Q: What stands out at this site on the target, a DinB family protein from Paenibacillus?

A: A tryptophan set among prolines in a loop, offering a broad ring for a binder to lie against. The structures here are computed rather than measured, and every effect on binding is a judgement drawn from a predicted interface.

Q: The target sequence is: MKKTIISQMLSSLNMLQDAIHNCPNELWDHQEHENKYWHIVYHALFFTHLYLGPNANEFPKWKKARNEYQFMGPVPWPPHHTPKIDEKYSKEDLNEYLELIRQEVPIRINQDDLDANSGFDWLPFSRMELHLHSIRHIQHHTGQLIERLRNFGIKRNRWIIN

The starting design, a 90-residue minibinder, is: MEKITEKQRRESIEWLEKKVAEAEKAAKSPEKKQALQKYLNSDAYKEGKEKLENGTITYEELHEFGKQVFQASAKYGSPETKKEMLEATQ

A model of the two together, with the target as the first chain:
Amino acid sequence: MKKTIISQMLSSLNMLQDAIHNCPNELWDHQEHENKYWHIVYHALFFTHLYLGPNANEFPKWKKARNEYQFMGPVPWPPHHTPKIDEKYSKEDLNEYLELIRQEVPIRINQDDLDANSGFDWLPFSRMELHLHSIRHIQHHTGQLIERLRNFGIKRNRWIIN
Amino acid sequence: MEKITEKQRRESIEWLEKKVAEAEKAAKSPEKKQALQKYLNSDAYKEGKEKLENGTITYEELHEFGKQVFQASAKYGSPETKKEMLEATQ
């Protein structure tokens, strides 16, 4: 089971990485939708990284993490503000973050107790299901990015089996 | 540092009352009920609530207090709060 989770998570990260590399510079920071291309990439990476950790409180953030940049809309607690997402991450920064996460995937999942609780109060299931949820989340956002590439005239991203 | 507006204060009080009620309804097991009451009796909760109600809470303090209450509500099984966190992390 751990080998299968690692294989699918790494394949999903590789597809996200292709979406980073295939994005034209003018699309990367283009504001046509509520959330910019780079912001969706960061959001997906942040939560992939978070869910490799034991819980929200003991999560060692990426050293370049910026406060609240993980949110793509209003925070769900007072004062319910929409975070100020001003300074973009470069493709190089987000590829660096992706590579850090890639190296953590086999280490964290091999050490994991897949039958334990997820460690996240809003995800009331096992760590096994957490990792399947994380894979689904990566692919959900990668699909959003591929659609933006398609609309920009970039017709195909490759499917990565493993 | 920055004080909150009276509108922010009133809305946050209403939000707090709603979140506590949701958490109390969701905490069905004796263990969850006890843990929730321990939190509601904690110095951290009491201080934040008092400062919010008397208007001395700063914007930053409200942010941290609201996050703390939200996390407690999710921890004790509030389906409303869990849905809100799912939406915020999607």
């Amino acid at each position: 089971m751990k080998k299968t989770i690692i294989s699918q998570m790494l394949s999903s990260l590789n597809m996200l990485q292709d979406a980073i590399h295939n994005c034209p510079n003018e699309l990367w920071d283009h504001q046509e939708h509520e959330n910019k291309y780079w912001h969706i990439v960061y959001h997906a990476l942040f939560f992939t990284h978070l869910y490799l950790g034991p819980n929200a409180n003991e999560f060692p953030k990426w050293k370049k993490a910026r406060n609240e940049y993980q949110f793509m809309g209003p925070v769900p607690w007072p004062p319910h503000h929409t975070p100020k997402i001003d300074e973009k991450y470069s493709k190089e920064d987000l590829n660096e973050y992706l590579e850090l996460i890639r190296q953590e995937v086999p280490i964290r999942i091999n050490q994991d107790d897949l039958d334990a609780n997820s460690g996240f109060d809003w995800l009331p299931f096992s760590r096994m299901e957490l990792h399947l949820h994380s894979i689904r989340h990566i692919q959900h956002h990668t699909g959003q990015l591929i659609e933006r590439l398609r609309n920009f005239g970039i017709k195909r991203n490759r499917w990565i089996i493993n | 540092m920055e004080k909150i507006t009276e509108k922010q204060r009133r809305e946050s009080i209403e939000w707090l009352e709603k979140k506590v009620a949701e958490a109390e309804k969701a905490a069905k097991s004796p263990e969850k009920k006890q843990a929730l009451q321990k939190y509601l009796n904690s110095d951290a909760y009491k201080e934040g609530k008092e400062k919010l109600e008397n208007g001395t809470i700063t914007y930053e303090e409200l942010h941290e207090f609201g996050k703390q209450v939200f996390q407690a509500s999710a921890k004790y099984g509030s389906p409303e709060t869990k849905k809100e966190m799912l939406e915020a992390t999607q």

How do they meet?

A: Binder helices 1 and 4 flank that tryptophan, the target's Trp77, and its loop. Helix 5 lies against the target's Trp122, and the binder's tail reaches target His43, His137 and His141. Each trial makes one or more swaps in the binder and is compared with the template, the best design so far.

Q: Would p.Lys82Ile bind better or worse than the starting design?

A: Better, by prediction. Lys82, in helix 5, rests against the target's Asp121 and Trp122, while isoleucine touches only Trp122. Binder Ala88 also loses contact with target Phe71. A compact hydrophobic group probably suits the tryptophan ring better than a flexible, charged one. Ile82 enters the template.

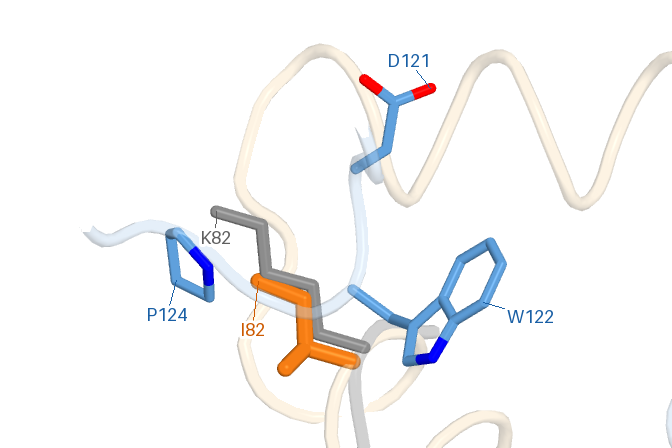
The p.Lys82Ile swap beside target Asp121, Trp122 and Pro124, with the old side chain gray, the new one orange and target residues blue. Throughout, dashed lines are the polar contacts of just the one model drawn; the text goes by what most predictions agree on, which may be fewer bonds.

Q: Which direction does binding move with p.His63Asn?

A: Upward, in the prediction. His63, in helix 4, hydrogen-bonds to the target's Glu68 and Trp77 and packs against Trp77, Pro79 and His81. Asparagine keeps those bonds and the Pro79 contact, trading some packing for a backbone hydrogen bond with Trp77. The smaller amide may fit the loop more closely. Asn63 is carried forward.

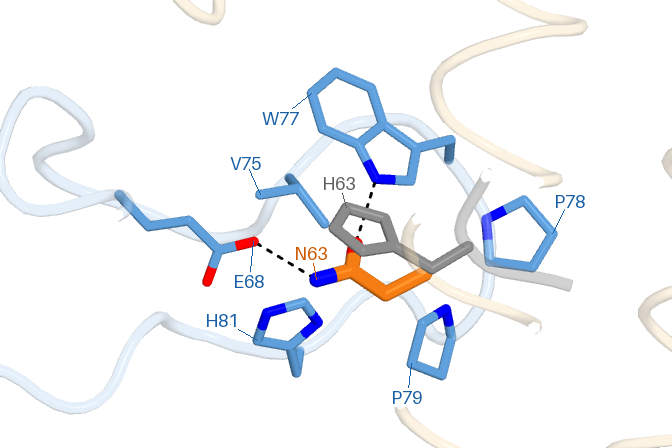
The p.His63Asn swap among target Glu68, Trp77, Pro79 and His81.

Q: Is p.Gly66Ile/p.Thr89His a favourable change?

A: No, it is predicted to be strongly unfavourable. In the template, Gly66 of helix 4 grazes the target's Trp77 and Pro78, while Thr89 of helix 5 rests on Phe47 and makes a backbone hydrogen bond with His137. The variant has no reliable bound arrangement, so its contacts cannot be described. Both swaps add bulk, and either could be responsible.

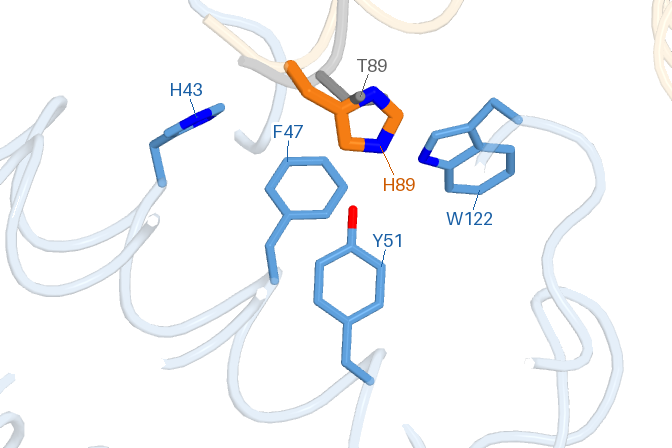
The p.Thr89His swap with target His43, Phe47, Tyr51 and Trp122.

Q: Is p.Gln71Met/p.Leu86Gln an improvement on the template?

A: Yes, a predicted improvement. Gln71, in helix 4, only brushes the target's Asp121, whereas methionine packs against Trp122. In helix 5, glutamine keeps the contact Leu86 has with Trp122 and adds a hydrogen bond to that residue's backbone. Extra hydrophobic cover and a polar anchor could both help, but their shares cannot be separated. Both join the template.

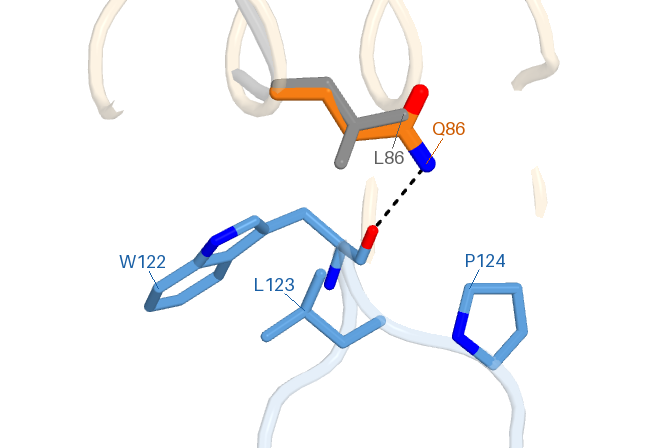
The p.Leu86Gln swap beside target Trp122, Leu123 and Pro124.

Q: Would p.Tyr59Met bind better or worse than the template?

A: Neither; predicted binding is about the same. Tyrosine and methionine both lie against the target's Pro79 from helix 4, which suggests the aromatic ring is dispensable. Tyr59 stays.

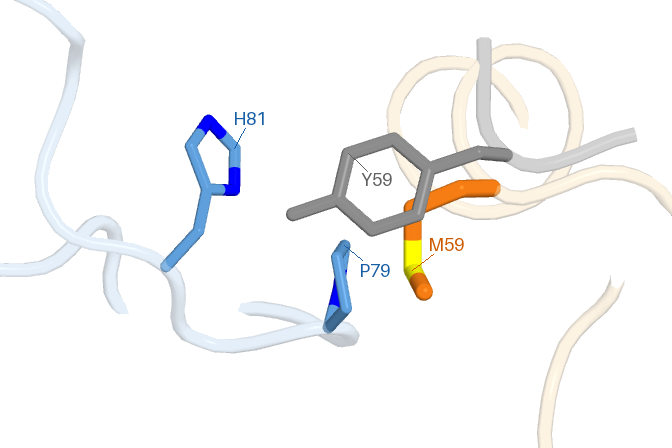
The p.Tyr59Met swap near target Pro79 and His81.

Q: Which way does binding go with p.Asn63Arg/p.Met71Glu?

A: Downward, as modelled. Arginine forms a salt bridge with the target's Glu68 and a hydrogen bond to His81, and still packs on Pro79 and His81, but gives up asparagine's bonds to Trp77. Glutamate loses methionine's hold on Trp122 and sits at the fringe of Asp121, another acid. Binder Thr89 gains packing against Trp122. Either swap may carry the cost, and the new salt bridge does not rescue the pair.

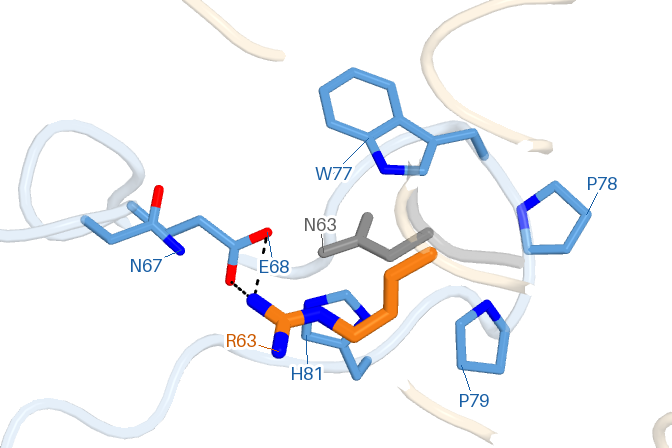
The p.Asn63Arg swap among target Glu68, Trp77, Pro79 and His81.

Q: Does p.Lys67Leu favour binding?

A: It is predicted to be neutral. Leucine packs against the target's Trp77 from helix 4, as lysine does, though binder Lys75 slips away from target Asp121. Lysine's hydrocarbon stem probably already supplies what the ring needs. The template keeps Lys67.

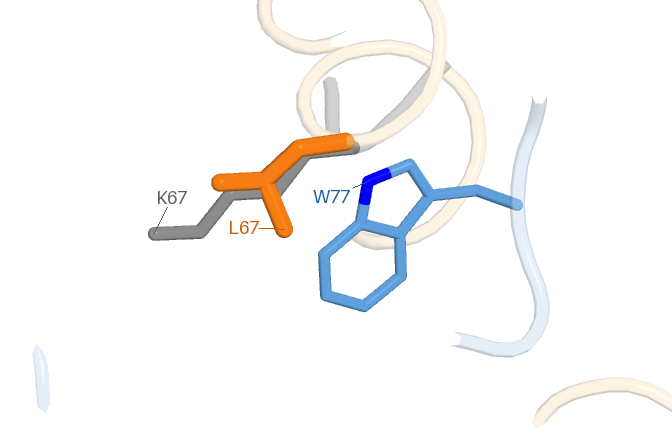
The p.Lys67Leu swap against target Trp77.

Q: Does p.Lys75Ala improve on the template?

A: No, the two are predicted to be roughly equal. Lys75, in helix 4, lies against the target's Asp121, which alanine hardly reaches. Despite the opposite charges, that contact appears to contribute little. Lys75 remains.

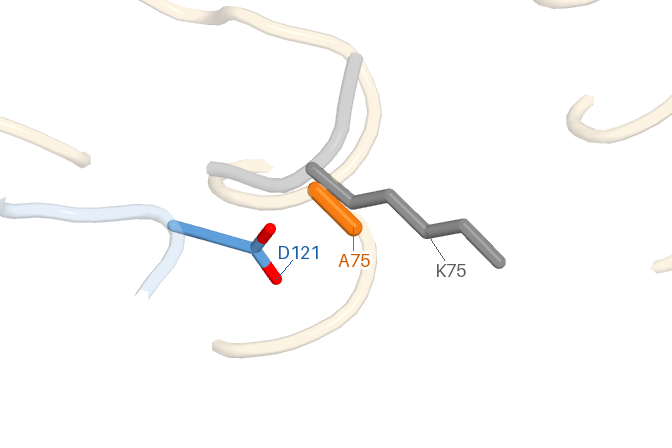
The p.Lys75Ala swap beside target Asp121.

Q: Would p.Tyr59Arg bind better or worse?

A: About the same, by prediction. Arginine takes over tyrosine's packing on the target's Pro79, so this spot seems to tolerate a positive charge without rewarding it.

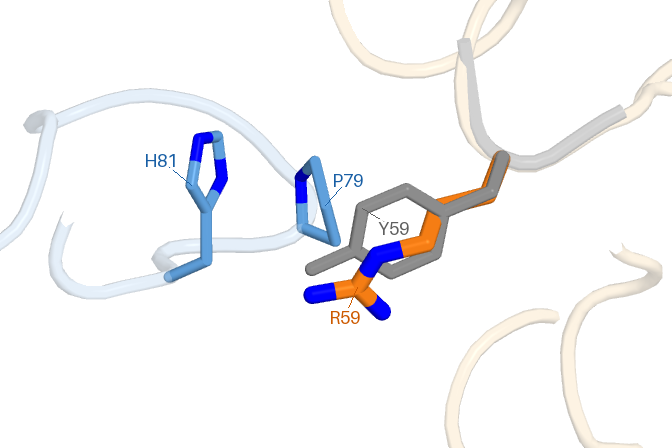
The p.Tyr59Arg swap near target Pro79 and His81.

Q: Where does binding move with p.Tyr59Asn?

A: Nowhere; the prediction stays flat. The shorter asparagine only skims the target's Pro79. Since even thinning this contact costs nothing evident, position 59 is probably peripheral. The template still has tyrosine.

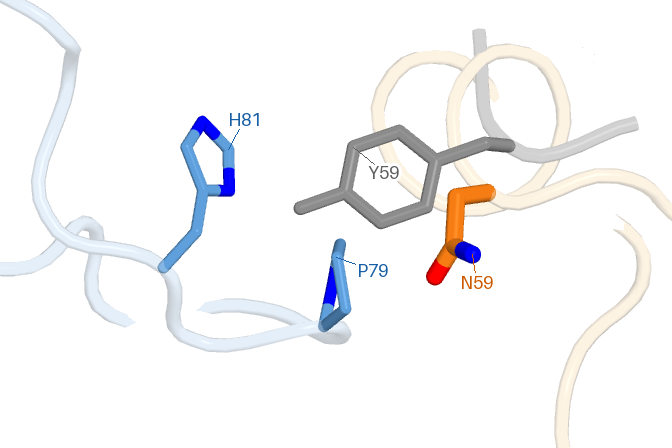
The p.Tyr59Asn swap near target Pro79 and His81.

Q: Is p.Lys75Asp favourable?

A: No, unfavourable in the prediction. Where lysine rests against the target's Asp121, aspartate brings a second negative charge close. Binder Met71 also comes off target Trp122, while binder Thr89 gains packing there. Alanine is tolerated at 75, so repulsion is a likelier cause than the missing lysine.

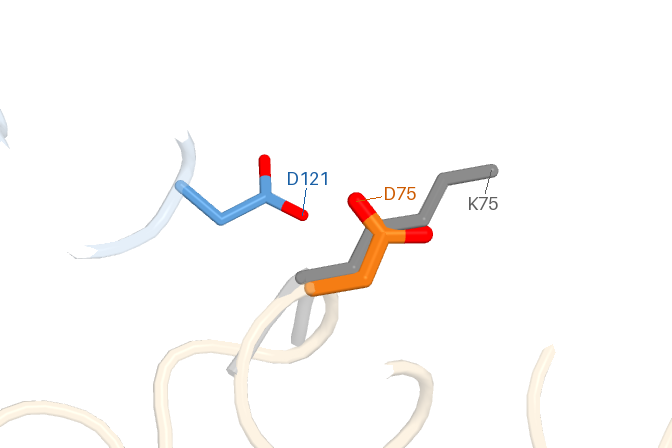
The p.Lys75Asp swap beside target Asp121.

Q: Is p.Gly66Val an improvement?

A: No, it is a large predicted step backward. Valine packs against the target's Trp77 and Pro78, which glycine scarcely meets, and binder Ala88 regains target Phe71. But binder Ser12 loses Pro78, and binder Leu62 loses both Pro78 and Pro79. The side chain seems to wedge the loop away from its other partners, which could also explain the trial with isoleucine here.

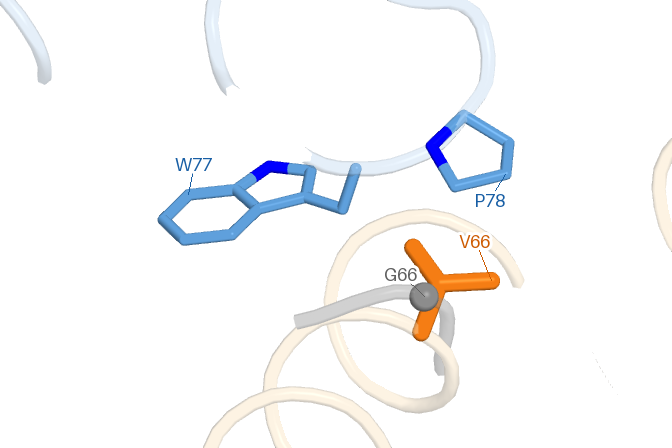
The p.Gly66Val swap against target Trp77 and Pro78.

Q: Would p.Asn63Val/p.Thr89Val bind better or worse than the template?

A: Neither; it is predicted to be level. Val63 loses asparagine's hydrogen bonds and its contact with the target's Pro79, touching only His81. Val89 drops threonine's hydrogen bond to Trp122, keeps Phe47 and the backbone bond with His137, and adds one with His43. Binder Gln8 now meets target Pro79. Gains may offset losses, but the contacts do not explain why shedding those bonds costs so little. Neither swap is kept.

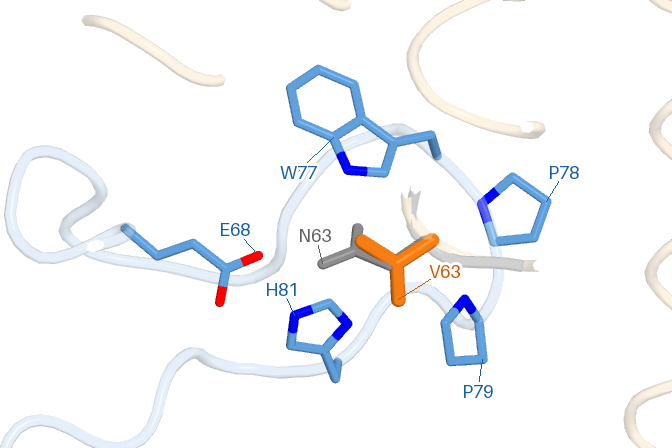
The p.Asn63Val swap among target Glu68, Trp77, Pro79 and His81.

Q: Which direction does p.Trp15Tyr take binding?

A: Predicted binding holds steady. Trp15, in helix 1, lies against the target's Trp77, Pro78 and His80. Tyrosine loses the Trp77 contact but hydrogen-bonds to the backbone of Pro76, and binder Leu16 comes into contact with Pro78. The exchange looks even, and Trp15 stays.

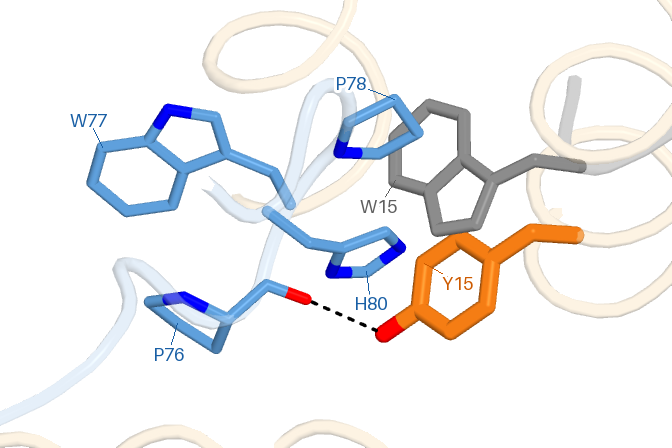
The p.Trp15Tyr swap with target Pro76, Trp77, Pro78 and His80.

Q: Is p.Leu62Gln/p.Gly66Ala a favourable change?

A: No, the prediction is far worse. Leu62, in helix 4, packs on the target's Pro78 and Pro79, which glutamine only grazes, while alanine presses on Trp77 and Pro78 more than glycine does. Binder Ser12 loses Pro78, Asn63 loses its backbone bond with Trp77, and Ala88 regains Phe71. The resemblance to Val66 suggests that even a methyl crowds the loop, though losing leucine could matter as much.

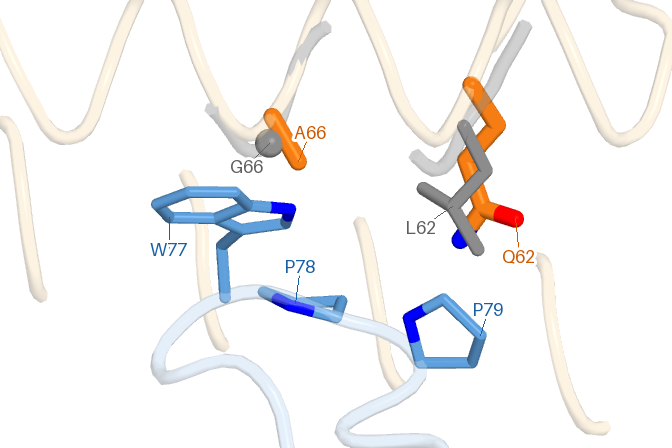
The p.Leu62Gln/p.Gly66Ala swaps against target Trp77, Pro78 and Pro79.

Q: Which design is best overall?

A: The one carrying p.His63Asn/p.Gln71Met/p.Lys82Ile/p.Leu86Gln. It is predicted to bind far better than the start, with a confidently modelled interface.

Its sequence is: MEKITEKQRRESIEWLEKKVAEAEKAAKSPEKKQALQKYLNSDAYKEGKEKLENGTITYEELNEFGKQVFMASAKYGSPETIKEMQEATQ

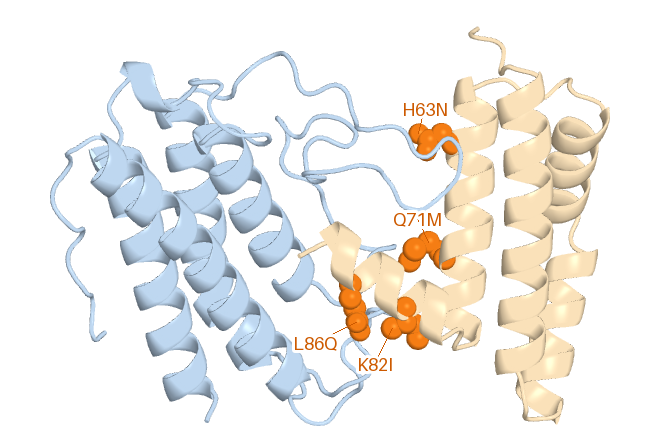
The final complex, with the target pale blue, the binder pale orange and side chains that differ from the start as orange spheres.

Q: What does this target want from a binder?

A: The predictions favor a close fit around its two tryptophans. At the Trp77 loop, that means glycine at binder position 66, surrounded by nonpolar contacts from Leu62, Phe70, the stem of Lys67 and an aromatic ring at 15. Asparagine is preferred to histidine at 63, although its hydrogen bonds may be replaceable.

Around the target's Trp122, they favor hydrophobic Ile82 and the pairing of Met71 with the backbone-bonding Gln86, alongside the untested Met85. A small residue at binder position 89 keeps contact with target Phe47 and His137. Position 59 accepts varied chemistry, and 75 takes lysine or alanine.

The things to avoid are added bulk at binder position 66 and negative charge near the target's Asp121, shown at binder position 75 and possibly applying at 71 too.